# Substitutions in a nanobody designed against a katanin p80 C-terminal domain

The target was a katanin p80 subunit C-terminal domain-containing protein from Spermatophyta.

Target sequence: MVVQQMWGRKDVKGLISALEKMSDHAVSADIVGVLIDKSDIITLDLCTCLLPVLTSLLDSKMDRHLGICMEILLKLVKTFGPLIHSTLSAGPSVGIDIQAEQRLERCNLCFIELEKISRSLLSLTRKGGSIAKSALELNLALQGMDKFMQSNMKNHSLD

Starting nanobody (VHH), numbered sequentially along the chain: QLQLVESGGGLVQPGGSLRLSCAASGFTFSRYLMAWVRQPHGKGLEYIATIVSDISRTWYSDSVKGRFTISRDNAKNTLYLQMNSLKPEDTAMYYCARLLTRGGESRVSYKGQGTQVTVSS

Co-folded model of the target and the binder:
């Protein structure tokens, strides 16, 4: 009922923000499950709010929660991964572009969460069945970003 | 408004200890890579320690490794630097910094006003 009433891009973002504050895996899994069927409404902005919820959901003891979580994660990585990687790789631009800086910040927030998720997947690839298969597929999708993530701590620039 | 406010600096003798704090506001502190950078008088900025958002990884410059410890409390929006075995060459203005990735590198996106650390007899 409540999720259906919040179906507008702005209402969905408010719902996701509430999920993050609640930290309830069962509620999060139910709402994420609805979003899987409506994944075309997920924008980069919504992705920044959704990824922390999914990071937390990977700690669930329930295989249903893990399956739902990895299904939507794979969709998000395939949709936004190339944009995130290209945005973080692009050098400084000349002049002030507030929208470009906001996009950079959103991509950075997504990158940070995907790095956490990548580390969490290692143990899941060793479980049996569909969970291990999904974790392997997701790990492969993150592979390009994984090398980028590993180098980032050491490469500091003080312009 | 985005703010980083450093405190805990002061005058200390060689071999002494200080603990720096950085209070963060105006952004979701728990989601960002954070660092301490320092600037000795008349010299450029130097990265000294970095910590990831979930505290699982840290990095230290060779000049402070083994003596300094970076930490964070995400519930309190606070970054810390424990400095032990202080040397005169550690004398500098110390800044709390928020980092972002741009051009494939971690860069300072915001820096506080700093807190002075002076190590002298």
């Amino acid at each position: 009922m409540v999720v259906q009433q919040m179906w507008g891009r702005k209402d969905v973002k408010g719902l996701i923000s509430a999920l993050e504050k609640m930290s309830d895996h069962a509620v999060s899994a139910d709402i994420v499950g609805v979003l899987i069927d409506k994944s075309d409404i997920i924008t980069l902005d919504l992705c920044t709010c959704l990824l922390p919820v999914l990071t937390s959901l990977l700690d669930s003891k329930m295989d249903r929660h893990l399956g739902i979580c990895m299904e939507i994660l794979l969709k998000l990585v395939k949709t936004f991964g190339p944009l995130i990687h290209s945005t973080l790789s692009a050098g400084p631009s000349v002049g002030i572009d507030i929208q470009a800086e906001q996009r950079l910040e959103r991509c950075n927030l997504c990158f940070i969460e995907l790095e956490k998720i990548s580390r969490s997947l290692l143990s899941l690839t060793r479980k049996g069945g569909s969970i291990a298969k999904s974790a392997l597929e997701l790990n492969l999708a993150l592979q390009g970003m994984d090398k980028f993530m590993q180098s980032n701590m050491k490469n500091h620039s003080l312009d | 408004q985005l703010q980083l406010v450093e405190s805990g600096g002061g005058l200390v003798q060689p071999g002494g200890s200080l603990r720096l704090s950085c209070a963060a506001s105006g952004f979701t502190f728990s989601r960002y890579l954070m660092a301490w950078v320092r600037q000795p008088h008349g010299k450029g900025l130097e990265y000294i320690a970095t910590i990831v958002s979930d505290i699982s990884r840290t990095w230290y410059s060779d000049s402070v490794k083994g003596r300094f410890t970076i930490s964070r409390d995400n519930a309190k929006n606070t970054l810390y630097l424990q400095m032990n075995s202080l040397k005169p060459e550690d004398t500098a203005m110390y800044y709390c910094a928020r980092l972002l990735t741009r051009g494939g590198e971690s860069r300072v996106s915001y820096k506080g006003q700093g807190t002075q650390v002076t190590v002298s007899s």

All structures and effects described here were predicted by computation, and none was measured in an experiment.

## 1. Gly103→Ser

Substituting serine for the nanobody's Gly103 left predicted binding about the same. The glycine's backbone had hydrogen-bonded to the backbones of Leu88 and Ala90, where a target helix gave way to a loop. Serine kept these bonds and added a side-chain bond to the Ala90 backbone. Losses elsewhere, including the bond from binder Thr50 to target His156, may have offset this gain. Glycine was retained.

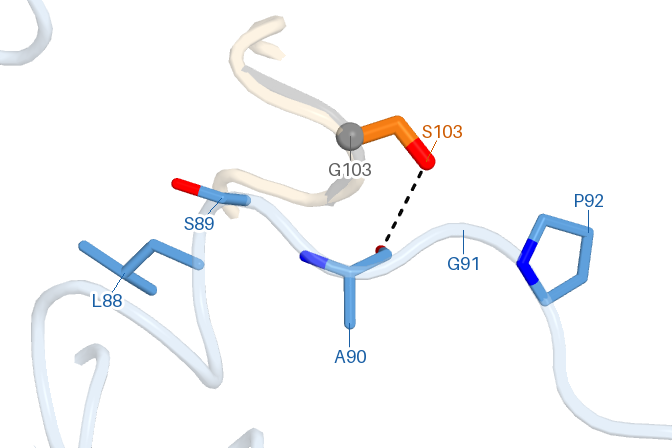
Gly103→Ser is shown with the old residue in gray, the new side chain in orange and target residues Leu88 to Pro92 in blue. Throughout, dashed lines are the polar contacts of just the one model drawn; some don't hold up in repeat predictions, and the text doesn't count them.

## 2. Thr50→His

The Thr50→His variant ranked far lower than the starting design and was discarded. Threonine had rested against target Met153 and His156, forming a hydrogen bond with the latter. The variant could not be placed reliably on the target, so its contacts were unknown. A plausible inference was that the imidazole ring needed more room than this site offered.

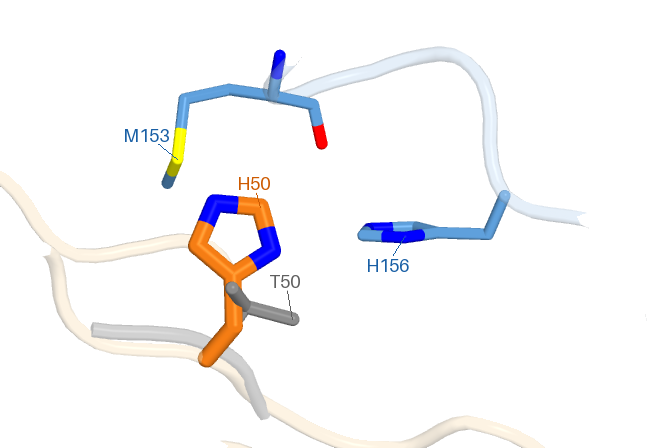
Thr50→His is overlaid on the earlier design's pose, beside target Met153 and His156.

## 3. Leu33→Asp

Predicted affinity decreased sharply with Leu33→Asp, and leucine was kept. It had only grazed target Ile112 and Met153, so its direct contacts did not account for an effect this large, and the variant yielded no dependable complex. Putting a carboxylate near these nonpolar side chains may have carried a heavy desolvation cost, or the leucine may have supported the nanobody's own loops.

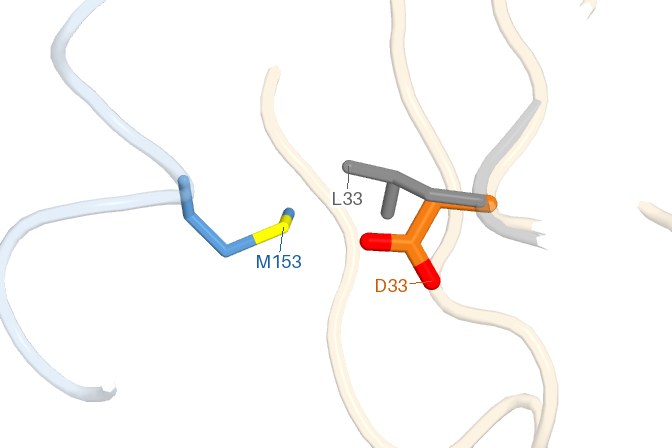
Leu33→Asp is superimposed on the earlier pose, with target Met153 drawn.

## 4. Tyr32→Arg

Tyr32→Arg greatly underperformed the starting design in silico and was not carried forward. The tyrosine, in the first complementarity-determining region (CDR1), had lain against Glu105 and Leu109 on a target helix and hydrogen-bonded to that glutamate. Although arginine could in principle have paired with the glutamate, no credible binding geometry emerged. A flexible, charged chain appeared to be a poor replacement for a ring over target Leu109.

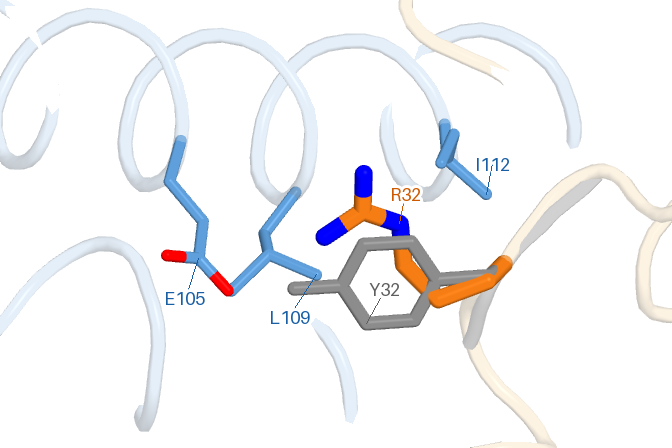
Tyr32→Arg is placed in the earlier pose, next to target Glu105, Leu109 and Ile112.

## 5. Arg31→Ile

At the neighboring position, Arg31→Ile made predicted binding much weaker, so arginine stayed. It had donated a hydrogen bond to the backbone of target Thr48 while contacting Pro52 and Leu109. The variant's position on the target was uncertain, but a short, branched hydrocarbon could not have supplied that bond and probably lacked the reach to bridge these helical residues.

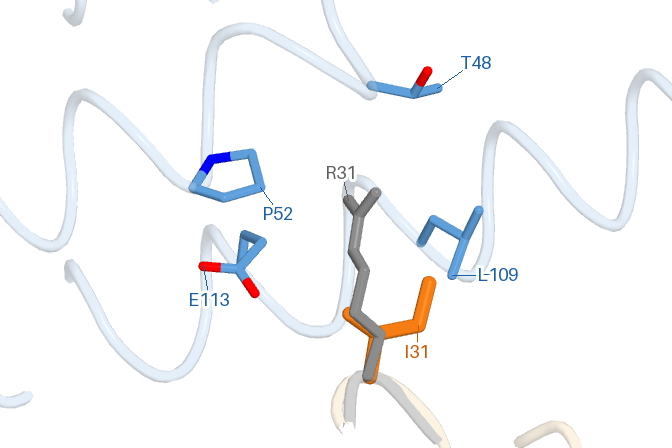
Arg31→Ile is laid onto the earlier pose, among target Thr48, Pro52, Leu109 and Glu113.

## 6. Ser53→Glu

Ser53→Glu, in CDR2, scored far below the starting design, which remained the best design so far. Serine had formed a hydrogen bond with target Lys116. Glutamate might have been expected to turn this into a salt bridge, yet the variant had no well-defined pose. The contacts left the cause open, although the longer side chain, or repulsion from the binder's adjacent Asp54, could have contributed.

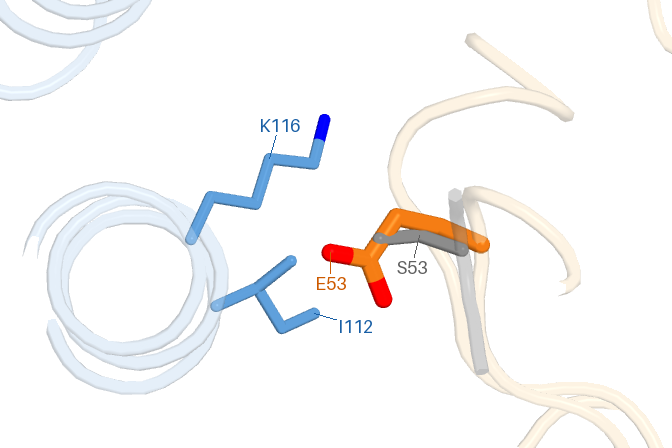
Ser53→Glu is shown with target Ile112 and Lys116.

## 7. Val52→Tyr

Val52→Tyr outperformed the starting design in silico and became the best design so far. Valine had touched target Met153, whereas tyrosine made no consistent target contact in this step's model. The hydrogen bonds from binder Ser56 to target Arg119 and from binder Thr101 to target Asn152 also disappeared, as did the contact of binder Asp54 with target Lys116. The contacts therefore did not explain the improvement.

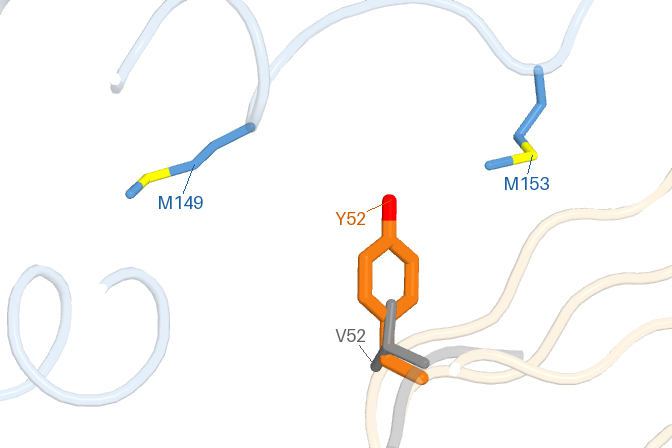
Val52→Tyr appears alongside target Met149 and Met153.

## 8. Thr101→Ile

Predicted affinity increased when Thr101→Ile was added to the Tyr52 design, and both substitutions were carried forward. This CDR3 threonine had contacted target Leu88 and hydrogen-bonded through its backbone to target Asn108. Isoleucine preserved both interactions and also reached the target's Phe111 and Phe148. Exchanging a hydroxyl for a larger hydrocarbon group probably suited this cluster of leucine and aromatic rings, while keeping the β-branched shape of the original residue.

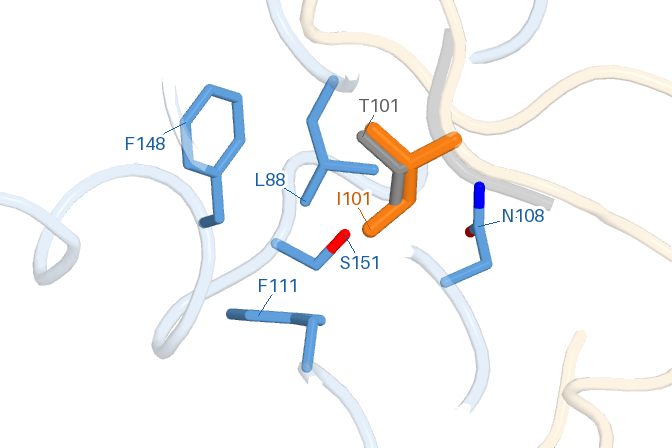
Thr101→Ile is shown among target Leu88, Asn108, Phe111 and Phe148.

## 9. Arg31→Tyr

Arg31→Tyr ranked lower than the best design so far and was set aside. In that design, arginine hydrogen-bonded to the backbones of target Thr48 and Leu109, lay against both residues and Pro52, and formed a salt bridge with Glu113. Tyrosine still contacted Pro52 and Leu109 and found a new hydrogen-bond partner in target Glu20. This apparently did not compensate for losing the backbone bonds and the charge pairing.

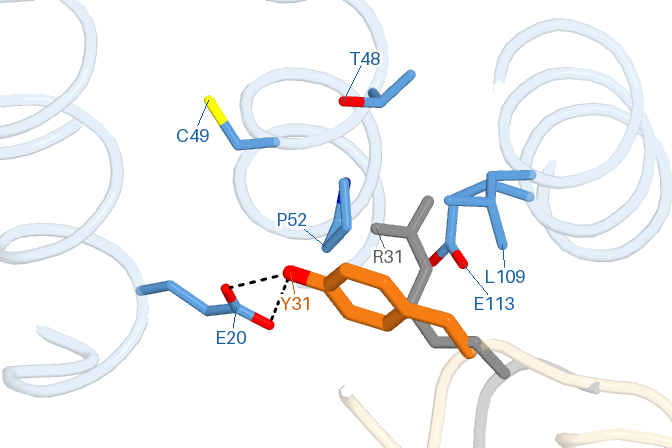
Arg31→Tyr is drawn with target Glu20, Thr48, Pro52, Leu109 and Glu113.

## 10. Tyr32→His

Tyr32→His scored about level with the best design so far, so tyrosine remained. Histidine kept the hydrogen bond to target Glu105 and the contact with Leu109, though it no longer packed against the glutamate. Gains elsewhere, such as binder Leu100 meeting target Leu104, brought no net benefit. Set beside the arginine variant, this suggested that a smaller ring could do much the same job as tyrosine.

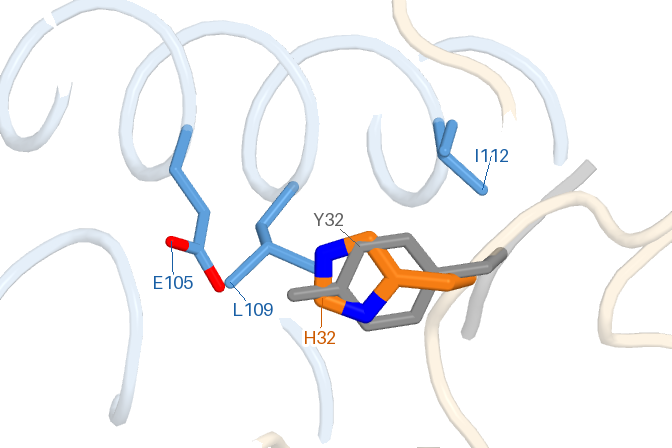
Tyr32→His is shown next to target Glu105, Leu109 and Ile112.

## 11. Gly103→Met

Predicted affinity was essentially unchanged by Gly103→Met, which was not adopted. Methionine maintained glycine's backbone bonds to target Leu88 and Ala90 and laid its side chain along Gly91 and Pro92 of the target loop. As with serine, the extra contact gave no advantage, implying that this position contributed chiefly through its main chain.

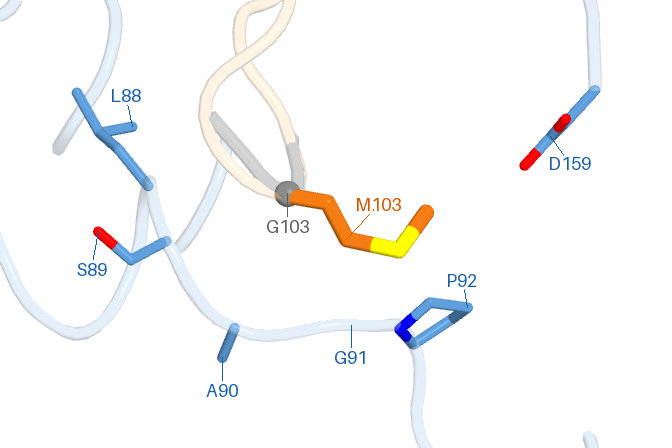
Gly103→Met appears with target residues Leu88 to Pro92 and Asp159.

## 12. Ser106→His

Further along CDR3, Ser106→His ranked about equal to the best design so far, and serine was kept. In that design the serine only brushed target Asn152 and Asn155. Histidine reached target Met153, as did binder Tyr47. However, binder Leu33 lost contact with target Ile112, and binder Tyr52, which by now touched Met153, no longer did so. The ring seemed to redistribute packing without improving it.

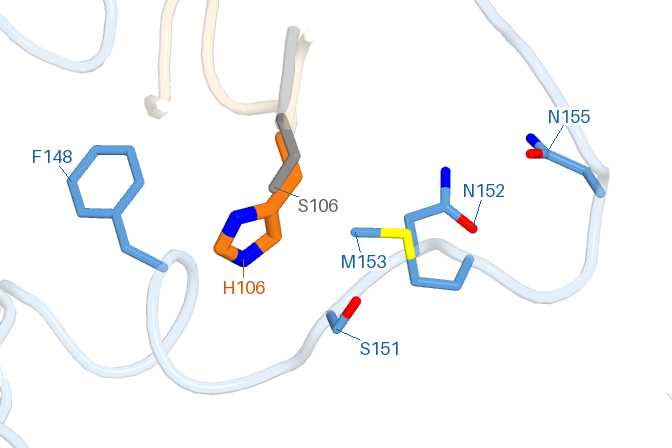
Ser106→His is shown near target Phe148, Asn152, Met153 and Asn155.

## 13. Arg31→Met

Predicted binding was weaker with Arg31→Met, and arginine was again retained. Of its interactions with target Thr48, Pro52, Leu109 and Glu113, methionine preserved only the packing against Leu109. Because methionine is also long and flexible, the result suggested that much of arginine's value lay in its charged, hydrogen-bonding guanidinium group.

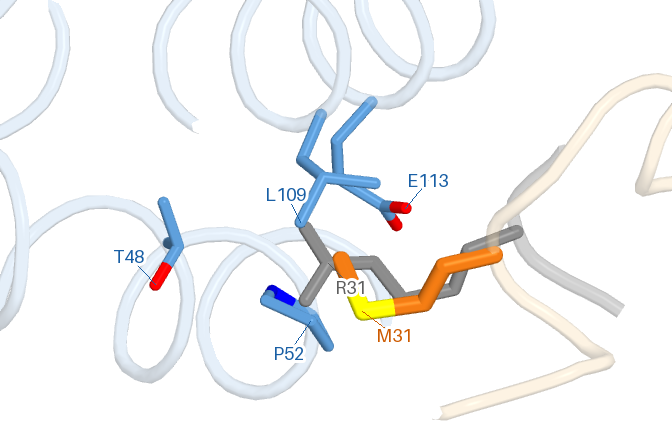
Arg31→Met is drawn among target Thr48, Pro52, Leu109 and Glu113.

## 14. Tyr32→Phe

Tyr32→Phe performed about as well in silico as the best design so far and did not replace it. Removing the hydroxyl eliminated the hydrogen bond and packing with target Glu105, but the ring stayed on Leu109, and binder Leu100 gained a contact with target Leu104. The hydrogen bond thus appeared dispensable. What tyrosine, histidine and phenylalanine shared, and arginine lacked, was an aromatic ring.

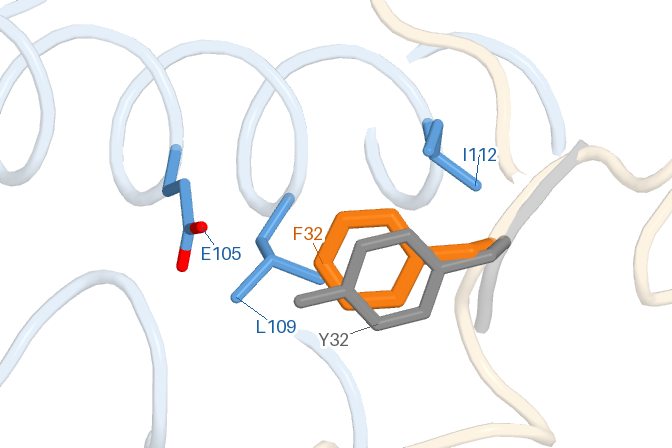
Tyr32→Phe is shown beside target Glu105, Leu109 and Ile112.

## 15. Ser106→Ile

Ser106→Ile scored above the best design so far and was carried forward with Tyr52 and Ile101. Where serine had made only marginal contact, isoleucine packed against target Met153 and His156, and its backbone hydrogen-bonded to those of Asn155 and Ser157 in the target strand. Bonds also formed from binder Thr50 to target His156 and from binder Glu105 to target Ser157. Serine had shown the same backbone pairing in the starting design, so isoleucine probably stabilized an arrangement that was already accessible, consistent with the preference of β-branched residues for extended conformations.

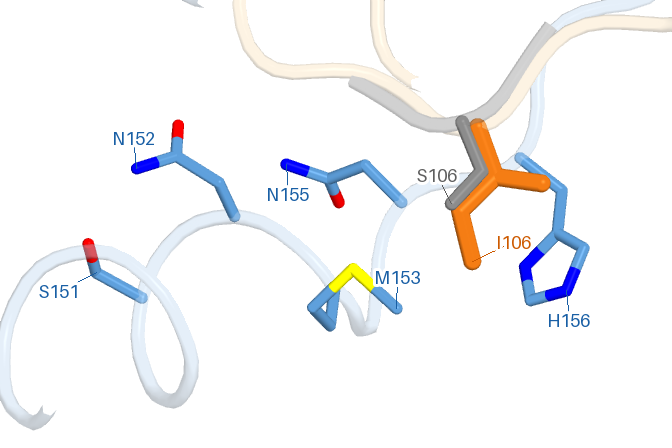
Ser106→Ile appears with target Asn152, Met153, Asn155 and His156.

## 16. Ile106→Gln

Ile106→Gln decreased predicted affinity, so isoleucine stayed. Glutamine still touched target Met153 but lost the His156 contact and the backbone pairing with Asn155 and Ser157, and binder Tyr47 also parted from target Ser157. Both glutamine and histidine had reached Met153 without pairing with the strand, which suggested that touching the methionine alone was insufficient to reproduce the benefit of isoleucine.

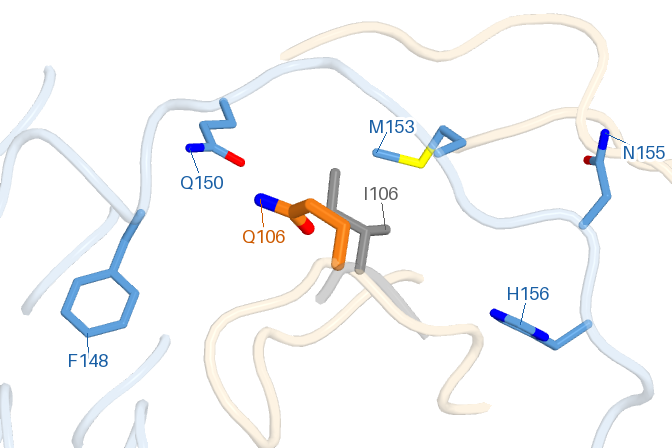
Ile106→Gln is shown with target Phe148, Met153, Asn155 and His156.

## 17. Gly103→Ile

Gly103→Ile underperformed the best design so far in silico and was dropped. Isoleucine gained contacts with target Leu88, Ser89 and Phe148 and kept glycine's backbone bond to Leu88, but lost the one to Ala90. Meanwhile, binder Ile101 exchanged target Leu88 and Phe148 for Met149 and Asn152. Since methionine had been tolerated here, size alone was an unlikely cause. More probably, branching near the backbone disturbed the loop and set the two isoleucines in competition for the same surface.

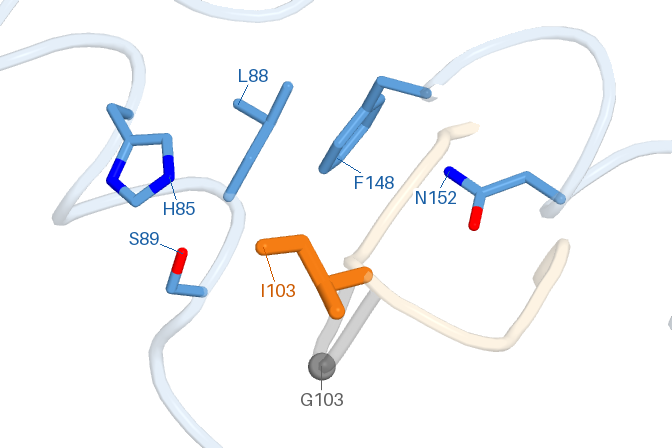
Gly103→Ile is shown with the old binder laid onto the new pose, near target Leu88, Ser89, Phe148 and Asn152.

## The resulting design and the target's preferences

The best design overall combined Val52→Tyr, Thr101→Ile and Ser106→Ile. It ranked far higher than the starting nanobody, and its interface was predicted with confidence.

Final sequence: QLQLVESGGGLVQPGGSLRLSCAASGFTFSRYLMAWVRQPHGKGLEYIATIYSDISRTWYSDSVKGRFTISRDNAKNTLYLQMNSLKPEDTAMYYCARLLIRGGEIRVSYKGQGTQVTVSS

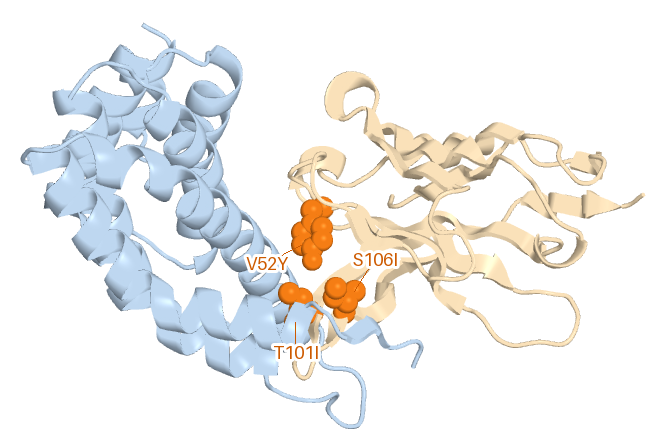
The whole final complex is shown with the target in pale blue, the nanobody in pale orange and its substituted side chains Tyr52, Ile101 and Ile106 as orange spheres.

The predictions favored a CDR3 that combined hydrophobic packing with backbone hydrogen bonds. Isoleucine was preferred at binder position 101, against target Leu88, Phe111 and Phe148, and at position 106, where it contacted target Met153 and His156 and paired with the strand. Between them, Gly103 and Gly104 bonded to the target backbone, and position 103 also accepted serine or methionine.

In CDR1, the predictions favored arginine at position 31, which bonded to the backbones of target Thr48 and Leu109; its salt bridge to Glu113 was absent from the final model. They also favored an aromatic ring at position 32 and leucine at 33, against target Leu109 and Ile112 respectively. The binder's small polar Thr50 and Ser53 were each preferred to the one alternative tried. Tyrosine was preferred at position 52 and contacted target Met153 in the final model, though the source of its advantage remained unclear. Binder Arg57, Arg98, Arg102 and Arg107 formed salt bridges with target Glu115, Glu105, Glu101 and Asp159 respectively, but their contributions were not tested.

The predictions weighed most heavily against isoleucine at binder position 31, arginine at 32, aspartate at 33, histidine at 50 and glutamate at 53. They also disfavored tyrosine or methionine at 31, isoleucine at 103 and glutamine in place of Ile106, all of which sacrificed hydrogen bonding to the target's backbone.